Substitutions in an antibody Fv designed against a DUF3426 domain-containing protein

The target is a DUF3426 domain-containing protein from Streptomyces shenzhenensis.

Target sequence, possibly a single domain: MGSAVIAALLLNGCADGRAPRPVDSAAATPVEVSGYGTERREGRLVFSAEYTIRNTTRAPVAYKIAFAFLDGDGLASDLKWVSRTVLAGHVDDGTVWIPWEGRQGTGGVAVTEVHQTPL

Starting Fv, with VH and VL each numbered sequentially: VH: EVQLVQSGAEVKKPGASVKVSCKASGYASKFQTFHWVRQAPGQGLEWIGGILEAYGTAKYRQKFQGRVTMTADTSTSTVYMELSSLRSEDTAVYYCARKLNSDWDDDSDRDVFVWGQGTLVTVSS VL: DVQVTQSPSSLSASVGDRVTITCRSSQSLSYSDGKNYLSWYLHKPGKAPQLLIYEASNRASGVPDRFSGSGSGTDFTLTISSLQPEDFATYYCMQDLTNRLTFGQGTKVEIK

Computed backbone of the complex, before any changes:
């Protein structure tokens, strides 16, 4: 059971680029947020994030991933979980979102947990 | 399951400060907001503010701005609320609450709140 | 901020009565994810608030089936089909669409 809790990453997709990177980034996560922002789904505002899963192993891997969405006050609203199986050596893309109507601003998106189960 | 355990009752004089703790026992993500809510005698539930444990980022209801400070200690899974310049109307039961979003919630994605047992703060001369 | 308004503020009832409490929100609490960001709590002095109904209509674990919730959008209702002695308490609706939680003013259900 290869479960891991990964420290939150500060994401700079739409940011000004001033956020510092960790001193040592050699412990790269297989999950990255490639972009985020607000958009409309069925007429209502959502905060959405695009993510990429890279399976660099030689086996199919079942991933369970938690995303935290931060509001303009820097508070987390919900964790959103996704489950995806990615074949050995494959890259998989996806989108995750939460409701945002009536909210002010965004504070970014963090990948808070990545659980990996080799199949 | 996650449980929230709060510090014990406090008796304070007007003008003093009080610091209430809320510790999460069991597994709990550090990326959830701990909320503080109070109920004064004969009054309804009132939101005071919230803090994201992972970053220590806090936001307060305007009524409490300048008198309340929330902090977090991620190493102990504990958040604190400190209320200063106490008045008699601050006599209340203070609750912490956070959503139950654990990584083992396989069949139920319910975002329900778990509540601490409450901390009575009495402000009297 | 999202405001929720609860009615009535109090009521007197007898054991066995049907009780209905309403909650109205200043903006829609329904979303396309299929969720309604409205919950109902029972609160007794000296106890933590007890969750009764989440997502407008789902009974929390261990809550008797005499409690039911309904509504969507801005208008929500808690119903107690046959009031029991342990149901004399104050009831609150709460919205959590935003991180700035807001509560209804409360409905005190008293013995007639």
């Amino acid at each position: 059971m290869g479960s891991a809790v990964i420290a939150a990453l500060l994401l700079n997709g739409c940011a000004d680029g001033r956020a510092p990177r960790p001193v040592d980034s050699a412990a790269a996560t297989p999950v990255e947020v490639s972009g985020y922002g607000t958009e409309r789904r069925e007429g209502r505002l959502v905060f959405s994030a695009e993510y990429t899963i890279r399976n660099t192993t030689r086996a199919p891997v079942a991933y369970k991933i938690a995303f935290a969405f931060l509001d303009g006050d820097g508070l987390a609203s919900d964790l959103k979980w996704v489950s995806r199986t990615v074949l050995a050596g494959h890259v998989d893309d996806g989108t995750v979102w939460i409701p945002w109507e009536g909210r002010q601003g965004t504070g970014g998106v963090a990948v808070t947990e990545v659980h990996q189960t080799p199949l | 399951e996650v449980q929230l355990v709060q510090s014990g009752a406090e008796v304070k004089k007007p003008g003093a400060s009080v610091k209430v703790s809320c510790k999460a026992s069991g597994y709990a993500s550090k990326f959830q907001t701990f909320h503080w809510v109070r109920q004064a005698p004969g009054q309804g539930l009132e939101w005071i503010g919230g803090i994201l444990e992972a970053y220590g980022t806090a936001k307060y209801r305007q009524k409490f701005q300048g008198r309340v400070t929330m902090t977090a200690d991620t190493s102990t899974s504990t958040v604190y609320m400190e209320l200063s310049s106490l008045r008699s109307e601050d006599t209340a039961v203070y609750y912490c609450a956070r959503k139950l979003n654990s990584d083992w919630d396989d069949d139920s994605d319910r975002d329900v709140f778990v509540w601490g047992q409450g901390t009575l703060v009495t402000v009297s001369s | 901020d999202v405001q929720v308004t609860q009615s009535p503020s109090s009521l007197s009832a007898s054991v066995g009565d049907r009780v209905t409490i309403t909650c109205r929100s200043s903006q829609s609490l329904s979303y396309s994810d299929g969720k309604n960001y409205l919950s109902w709590y029972l609160h007794k002095p000296g106890k933590a608030p007890q969750l009764l109904i989440y997502e407008a209509s789902n009974r929390a674990s261990g809550v008797p089936d005499r409690f039911s919730g309904s509504g969507s959008g801005t208008d929500f209702t808690l119903t107690i089909s046959s009031l029991q002695p342990e149901d004399f308490a104050t009831y609150y609706c709460m919205q959590d669409l935003t991180n700035r939680l807001t509560f209804g003013q409360g409905t005190k259900v008293e013995i007639k």

All structures and changes in binding described here are computed predictions, and none has been measured.

The first variant combines VH p.Ile51Trp + p.Lys59Asn with VL p.Arg100Tyr, and computed binding goes down sharply from the starting design, which remains the reference. In the reference, VH Lys59 and VL Arg100 both form salt bridges to target Asp73, while VH Ile51 grazes target Leu75. The variant cannot be placed reliably on the target, so its contacts are unknown. Removing both positive charges beside an acidic loop is a plausible cause, although the bulky tryptophan may also contribute.

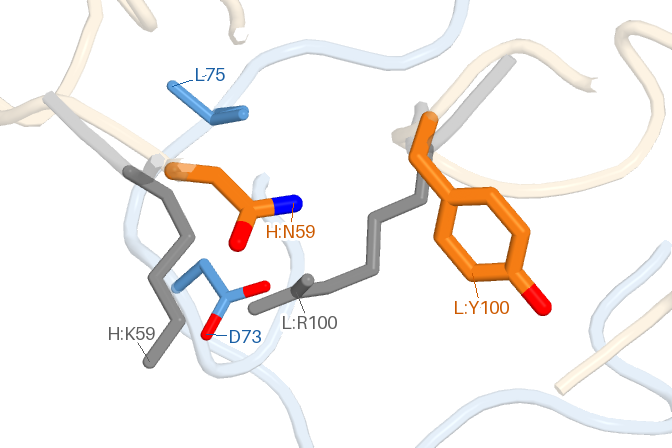
VH p.Lys59Asn and VL p.Arg100Tyr overlaid on the reference pose near target Asp73 and Leu75, with old side chains gray, new ones orange and target residues blue. Dashes in these pictures mark polar contacts in a single prediction; the text counts only contacts that most of the models share.

With VH p.Lys99Ser and VL p.Ser28Ala + p.Leu97Arg, computed binding falls steeply. VH Lys99 originally pairs with target Asp78, VL Ser28 brushes target Arg44, and the VL Leu97 backbone hydrogen-bonds to target Arg103. No dependable pose emerges. Serine cannot keep the salt bridge and the new arginine might repel target Arg103, but these effects cannot be separated.

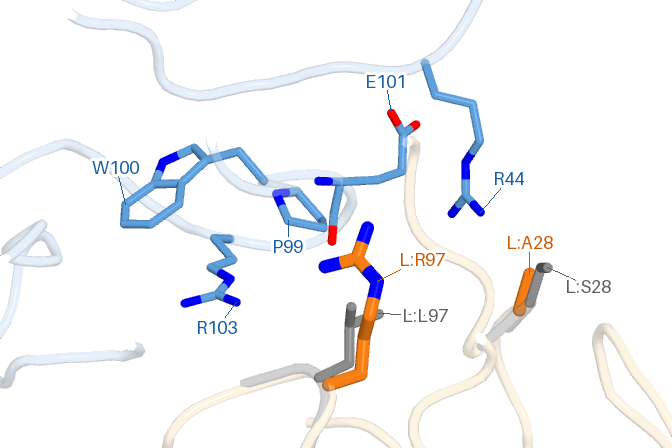
VL p.Ser28Ala + p.Leu97Arg overlaid on the reference pose, with target Arg44, Glu101 and Arg103.

VH p.Phe31Tyr + p.Asn101His together with VL p.Arg100Pro sends computed binding far down. In the reference, VH Phe31 rests on target Ala68, Ala110 and Thr112, VH Asn101 lies against target Leu79, and VL Arg100 pairs with target Asp73. The variant's placement is uncertain. A hydroxyl on a largely nonpolar patch, a lost salt bridge or a proline constraining CDR-L3 could each be costly.

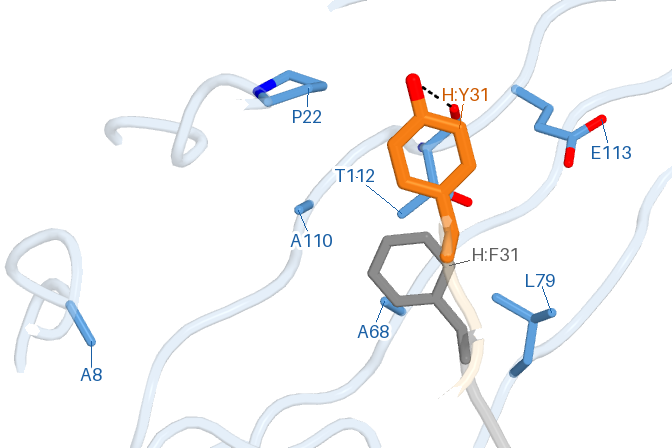
VH p.Phe31Tyr among target residues including Ala68, Ala110 and Thr112.

Computed binding goes down for VH p.Ser102Gln + p.Asp106Met with VL p.Thr98Gln. VH Ser102 and VL Thr98 make only glancing contact with target Trp81 and Arg103, respectively, whereas VH Asp106 forms a salt bridge to target Lys64. Methionine cannot supply that charge, which may explain the decline, though there is no trustworthy pose to confirm it.

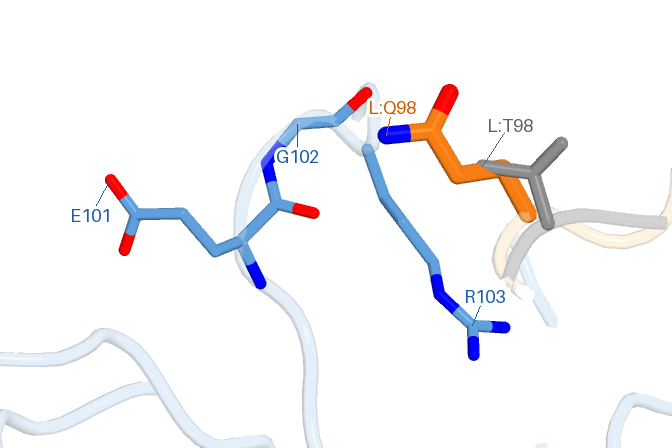
VL p.Thr98Gln overlaid on the reference pose beside target Glu101, Gly102 and Arg103.

The single substitution VH p.Leu52Tyr lowers computed binding greatly. The leucine, in CDR-H2, makes a hydrophobic contact with Leu75 in a target loop, and with tyrosine the complex is no longer confidently modelled. The site probably accommodates a compact aliphatic side chain more readily than a long, rigid ring with a polar tip.

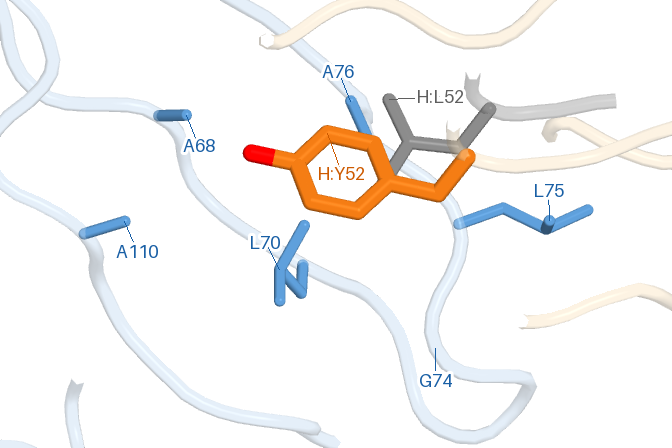
VH p.Leu52Tyr with target Leu70, Gly74, Leu75 and Ala76.

When VH p.Gln32Asn + p.Phe113Leu accompanies VL p.Arg100Pro, computed binding drops markedly. VH Gln32 skims target residues Ala76 to Leu79, VH Phe113 has no stable target contact, and VL Arg100 pairs with target Asp73. The new contacts cannot be assigned. Each variant lacking this arginine fares badly, suggesting that its salt bridge matters, but each also carries other substitutions.

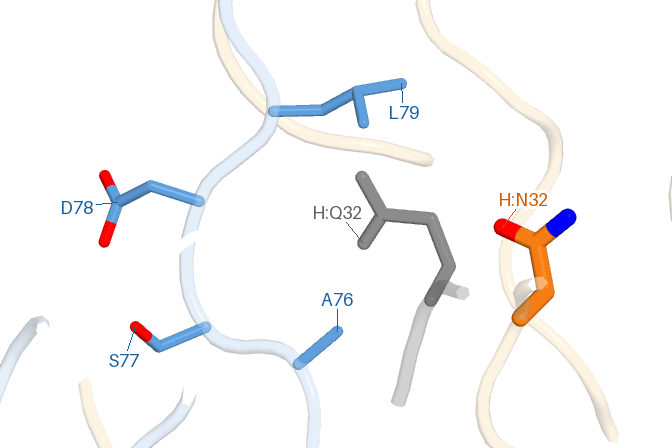
VH p.Gln32Asn beside target Ala76, Ser77, Asp78 and Leu79.

With VL p.Ser30Gln alone, computed binding goes down. The backbone of this CDR-L1 serine hydrogen-bonds to target Arg44, whereas glutamine makes no lasting contact. Neighbouring VL Tyr31 also loses its hydrogen bond to the target Glu101 backbone, although VH Tyr55 gains a contact with target Leu10. Since the lost Arg44 bond involves the binder's main chain, the larger residue may act by shifting the loop.

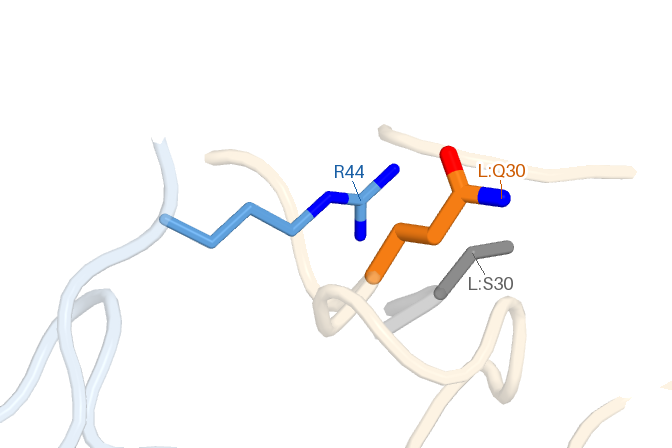
VL p.Ser30Gln and target Arg44.

Combining VH p.Phe31Asn + p.Ser102Asp with VL p.Ser30Gly reduces computed binding. The substitutions remove the ring covering target Ala68, Ala110 and Thr112, introduce a charge near target Trp81, and alter the residue whose backbone bonds to target Arg44. Lost nonpolar surface and a more flexible CDR-L1 are both possible causes, but the variant's pose is unresolved.

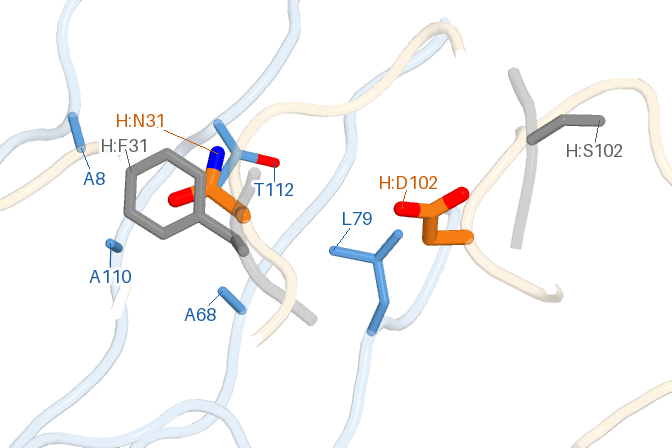
VH p.Phe31Asn + p.Ser102Asp with target Ala68, Leu79, Ala110 and Thr112.

With VH p.Asn101Phe alone, computed binding goes up sharply, and this variant becomes the reference. The CDR-H3 asparagine lies against target Leu79, whereas phenylalanine extends across Ser77, Asp78 and Leu79 of the same strand. Elsewhere, VH Trp104 gains contact with target Ser83, VL Gln27 hydrogen-bonds to the target Gly102 backbone, and VL Leu97 settles against target Arg103. An unfavourable approach of VH Asp111 to the like-charged target Asp78 disappears. The broad ring appears to cover the strand better than a small amide and may help seat both chains.

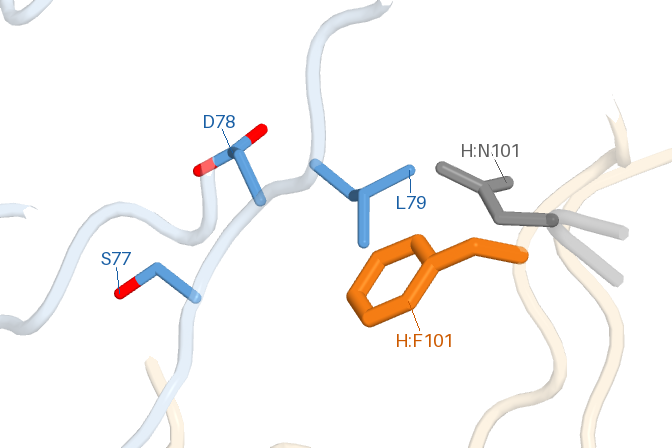
VH p.Asn101Phe with target Ser77, Asp78 and Leu79.

Adding VH p.Ser102Thr + p.Trp104Asp and VL p.Tyr31Leu raises computed binding, and all three are carried into the new reference. VH Thr102 keeps the serine's backbone hydrogen bond to target Trp81. VH Asp104 only brushes that residue, whereas the tryptophan it replaces lies against target Lys64, Trp81 and Ser83. Adjacent VH Asp103, however, now contacts target Trp81 and forms a salt bridge to target Lys64. VL Leu31 still rests on target Pro99 and Glu101, without the tyrosine's hydrogen bond. A rearranged, more acidic CDR-H3 may suit the target lysine, but no one substitution can be credited.

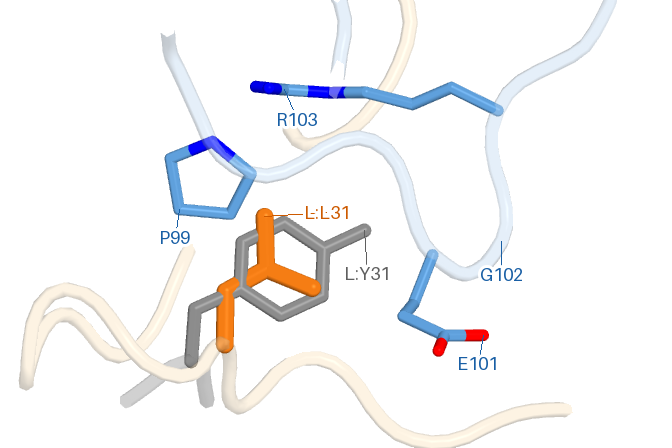
VL p.Tyr31Leu with target Pro99, Glu101, Gly102 and Arg103.

VH p.Asp103Ser leaves computed binding about level and is not adopted. Serine gives up the salt bridge to target Lys64 and retains only a marginal contact with target Trp81. These losses do not account for the neutral result, although VH Asp105 also pairs with target Lys64 in the reference and might make the bridge redundant.

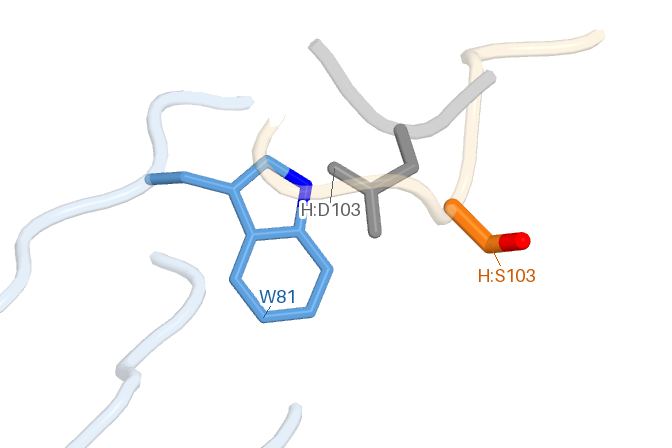
VH p.Asp103Ser near target Trp81, with the reference overlaid on the variant's pose.

For VH p.Gln32Glu + p.Asp103Ser with VL p.Asp33Asn, computed binding is essentially unchanged, and the reference stands. VH Glu32 loses the glutamine's slight contact with target Ala76, and VH Ser103 again lacks the bridge to target Lys64. VL Asn33 lies against target Pro99 just as aspartate does, suggesting that this contact needs no charge. A new hydrogen bond from VL Tyr37 to target Asp78 brings no evident net benefit.

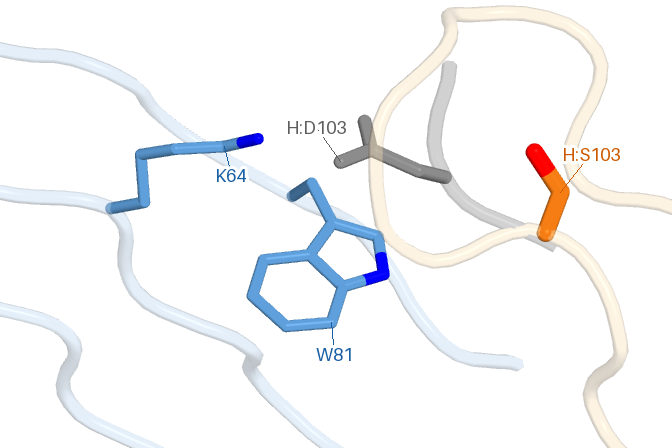
VH p.Asp103Ser with target Lys64 and Trp81.

VH p.Lys30Leu + p.Asp103Ser with VL p.Asp33Asn holds computed binding roughly steady and is not carried forward. Neither lysine nor leucine at VH position 30 engages the target consistently. VL Asn33 preserves the contact with target Pro99, while VH Ser103 loses target Lys64 and only skims target Trp81. A salt bridge can thus appear in a model without being needed for the predicted binding.

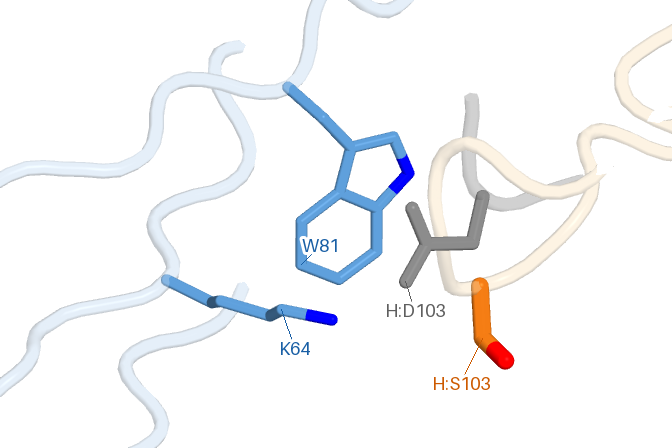
Target Lys64 and Trp81 beside VH p.Asp103Ser.

Computed binding goes down steeply with VH p.Phe31Met + p.Gly50Leu and VL p.Leu31Lys. In the reference, VH Phe31 covers target Ala110 and Thr112, VH Gly50 just reaches target Leu75, and VL Leu31 meets target Pro99 and Glu101. The variant has no reliable placement. Leucine may crowd the space left by glycine, and the other substitutions exchange shaped hydrophobic groups for flexible chains, one of them charged.

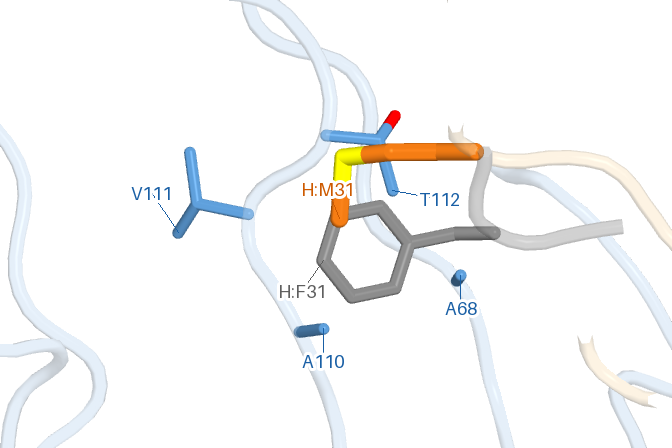
VH p.Phe31Met overlaid on the reference pose, with target Ala68, Ala110, Val111 and Thr112.

VH p.Ser29Lys + p.Gly50Tyr + p.Tyr55Ile produces a large fall in computed binding. VH Ser29 and Gly50 lightly touch target Thr112 and Leu75, respectively, and the VH Tyr55 ring lies on target Leu70. The new interface cannot be modelled with confidence. Both variants that enlarge VH Gly50 do poorly, consistent with limited room there, although losing the aromatic contact could matter as much here.

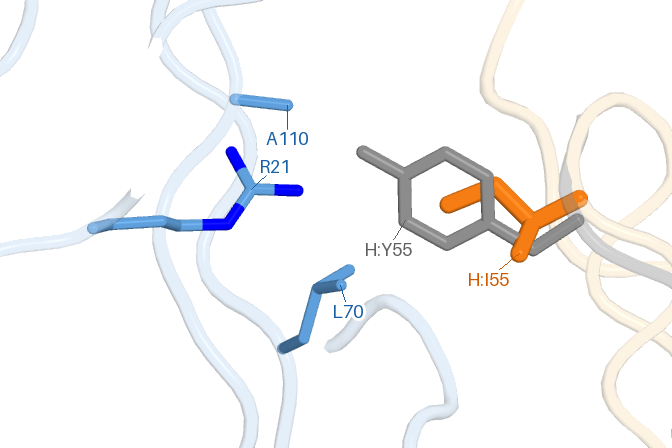
VH p.Tyr55Ile overlaid on the reference pose, with target Arg21, Leu70 and Ala110.

After VH p.Ala58Thr, computed binding stays about the same, and the reference is kept. Neither residue at this CDR-H2 position makes persistent contact with the target, which probably explains why a modest change in size and polarity is tolerated.

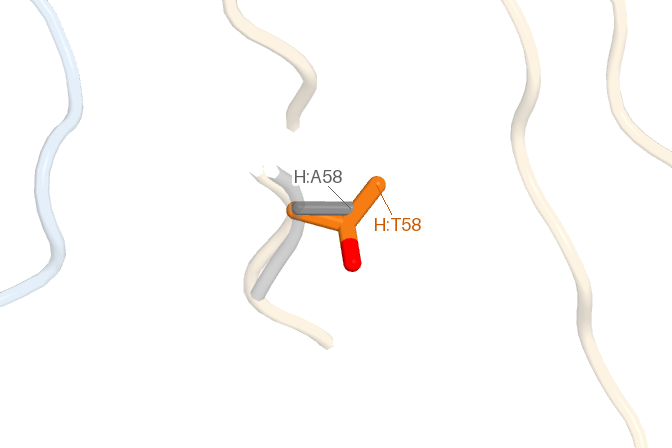
VH p.Ala58Thr, with no target residue close enough to be drawn.

VH p.Phe31Arg takes computed binding far below the reference. Phenylalanine lies on target Ala110 and Thr112, whereas arginine scarcely reaches the latter. Contacts of VH Tyr55 with target Leu70 and of VH Asp103 with target Trp81 are also lost. Target Asp78 gains a salt bridge from VH Lys99 and a hydrogen bond from VL Tyr37, and VL Leu97 meets target Gly102, yet these do not compensate. This isolated substitution suggests that the patch of small target side chains prefers a flat, nonpolar ring, in keeping with the declines of the combined variants carrying tyrosine, asparagine or methionine here.

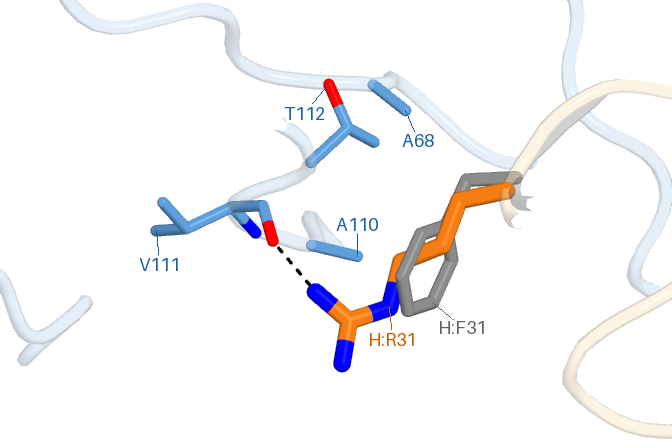
VH p.Phe31Arg with target Ala68, Ala110, Val111 and Thr112.

The best design overall carries VH p.Asn101Phe + p.Ser102Thr + p.Trp104Asp and VL p.Tyr31Leu. Its computed binding is far above that of the starting Fv, and its interface is predicted with confidence.

Final sequence: VH: EVQLVQSGAEVKKPGASVKVSCKASGYASKFQTFHWVRQAPGQGLEWIGGILEAYGTAKYRQKFQGRVTMTADTSTSTVYMELSSLRSEDTAVYYCARKLFTDDDDDSDRDVFVWGQGTLVTVSS VL: DVQVTQSPSSLSASVGDRVTITCRSSQSLSLSDGKNYLSWYLHKPGKAPQLLIYEASNRASGVPDRFSGSGSGTDFTLTISSLQPEDFATYYCMQDLTNRLTFGQGTKVEIK

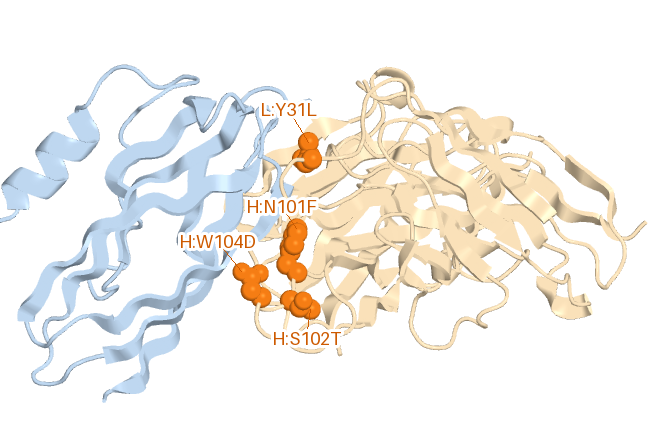
The final complex, with the target pale blue, the binder pale orange and side chains that differ from the start as orange spheres.

Against this target, the predictions favour aromatic side chains on the strands. The clearest evidence is for VH Phe101 across target Ser77 to Leu79 and VH Phe31 on target Ala110 and Thr112. VH Leu52 and Tyr55 add hydrophobic contact with target Leu70, VH Tyr27 hydrogen-bonds to target Glu113, and leucine suffices at VL position 31 against target Pro99 and Glu101.

Polar partners complete the modelled interface. Around the target's acidic loop, VL Arg100 and VH Lys59 meet target Asp73, only the arginine retaining a salt bridge, while VL Asn99 hydrogen-bonds to target Asp71 and Ser77 and, like VH Thr33, to the target Ala76 backbone. The backbones of VH Thr102 and VL Leu97 bond to target Trp81 and Arg103. VH Asp103 and Asp105 pair with target Lys64, although serine serves about equally at VH position 103.

Single substitutions argue against arginine at VH position 31, tyrosine at VH position 52 and glutamine at VL position 30. Less directly, since the evidence comes from combined substitutions, the predictions also favour keeping VH Gly50 small and preserving positive charge beside target Asp73.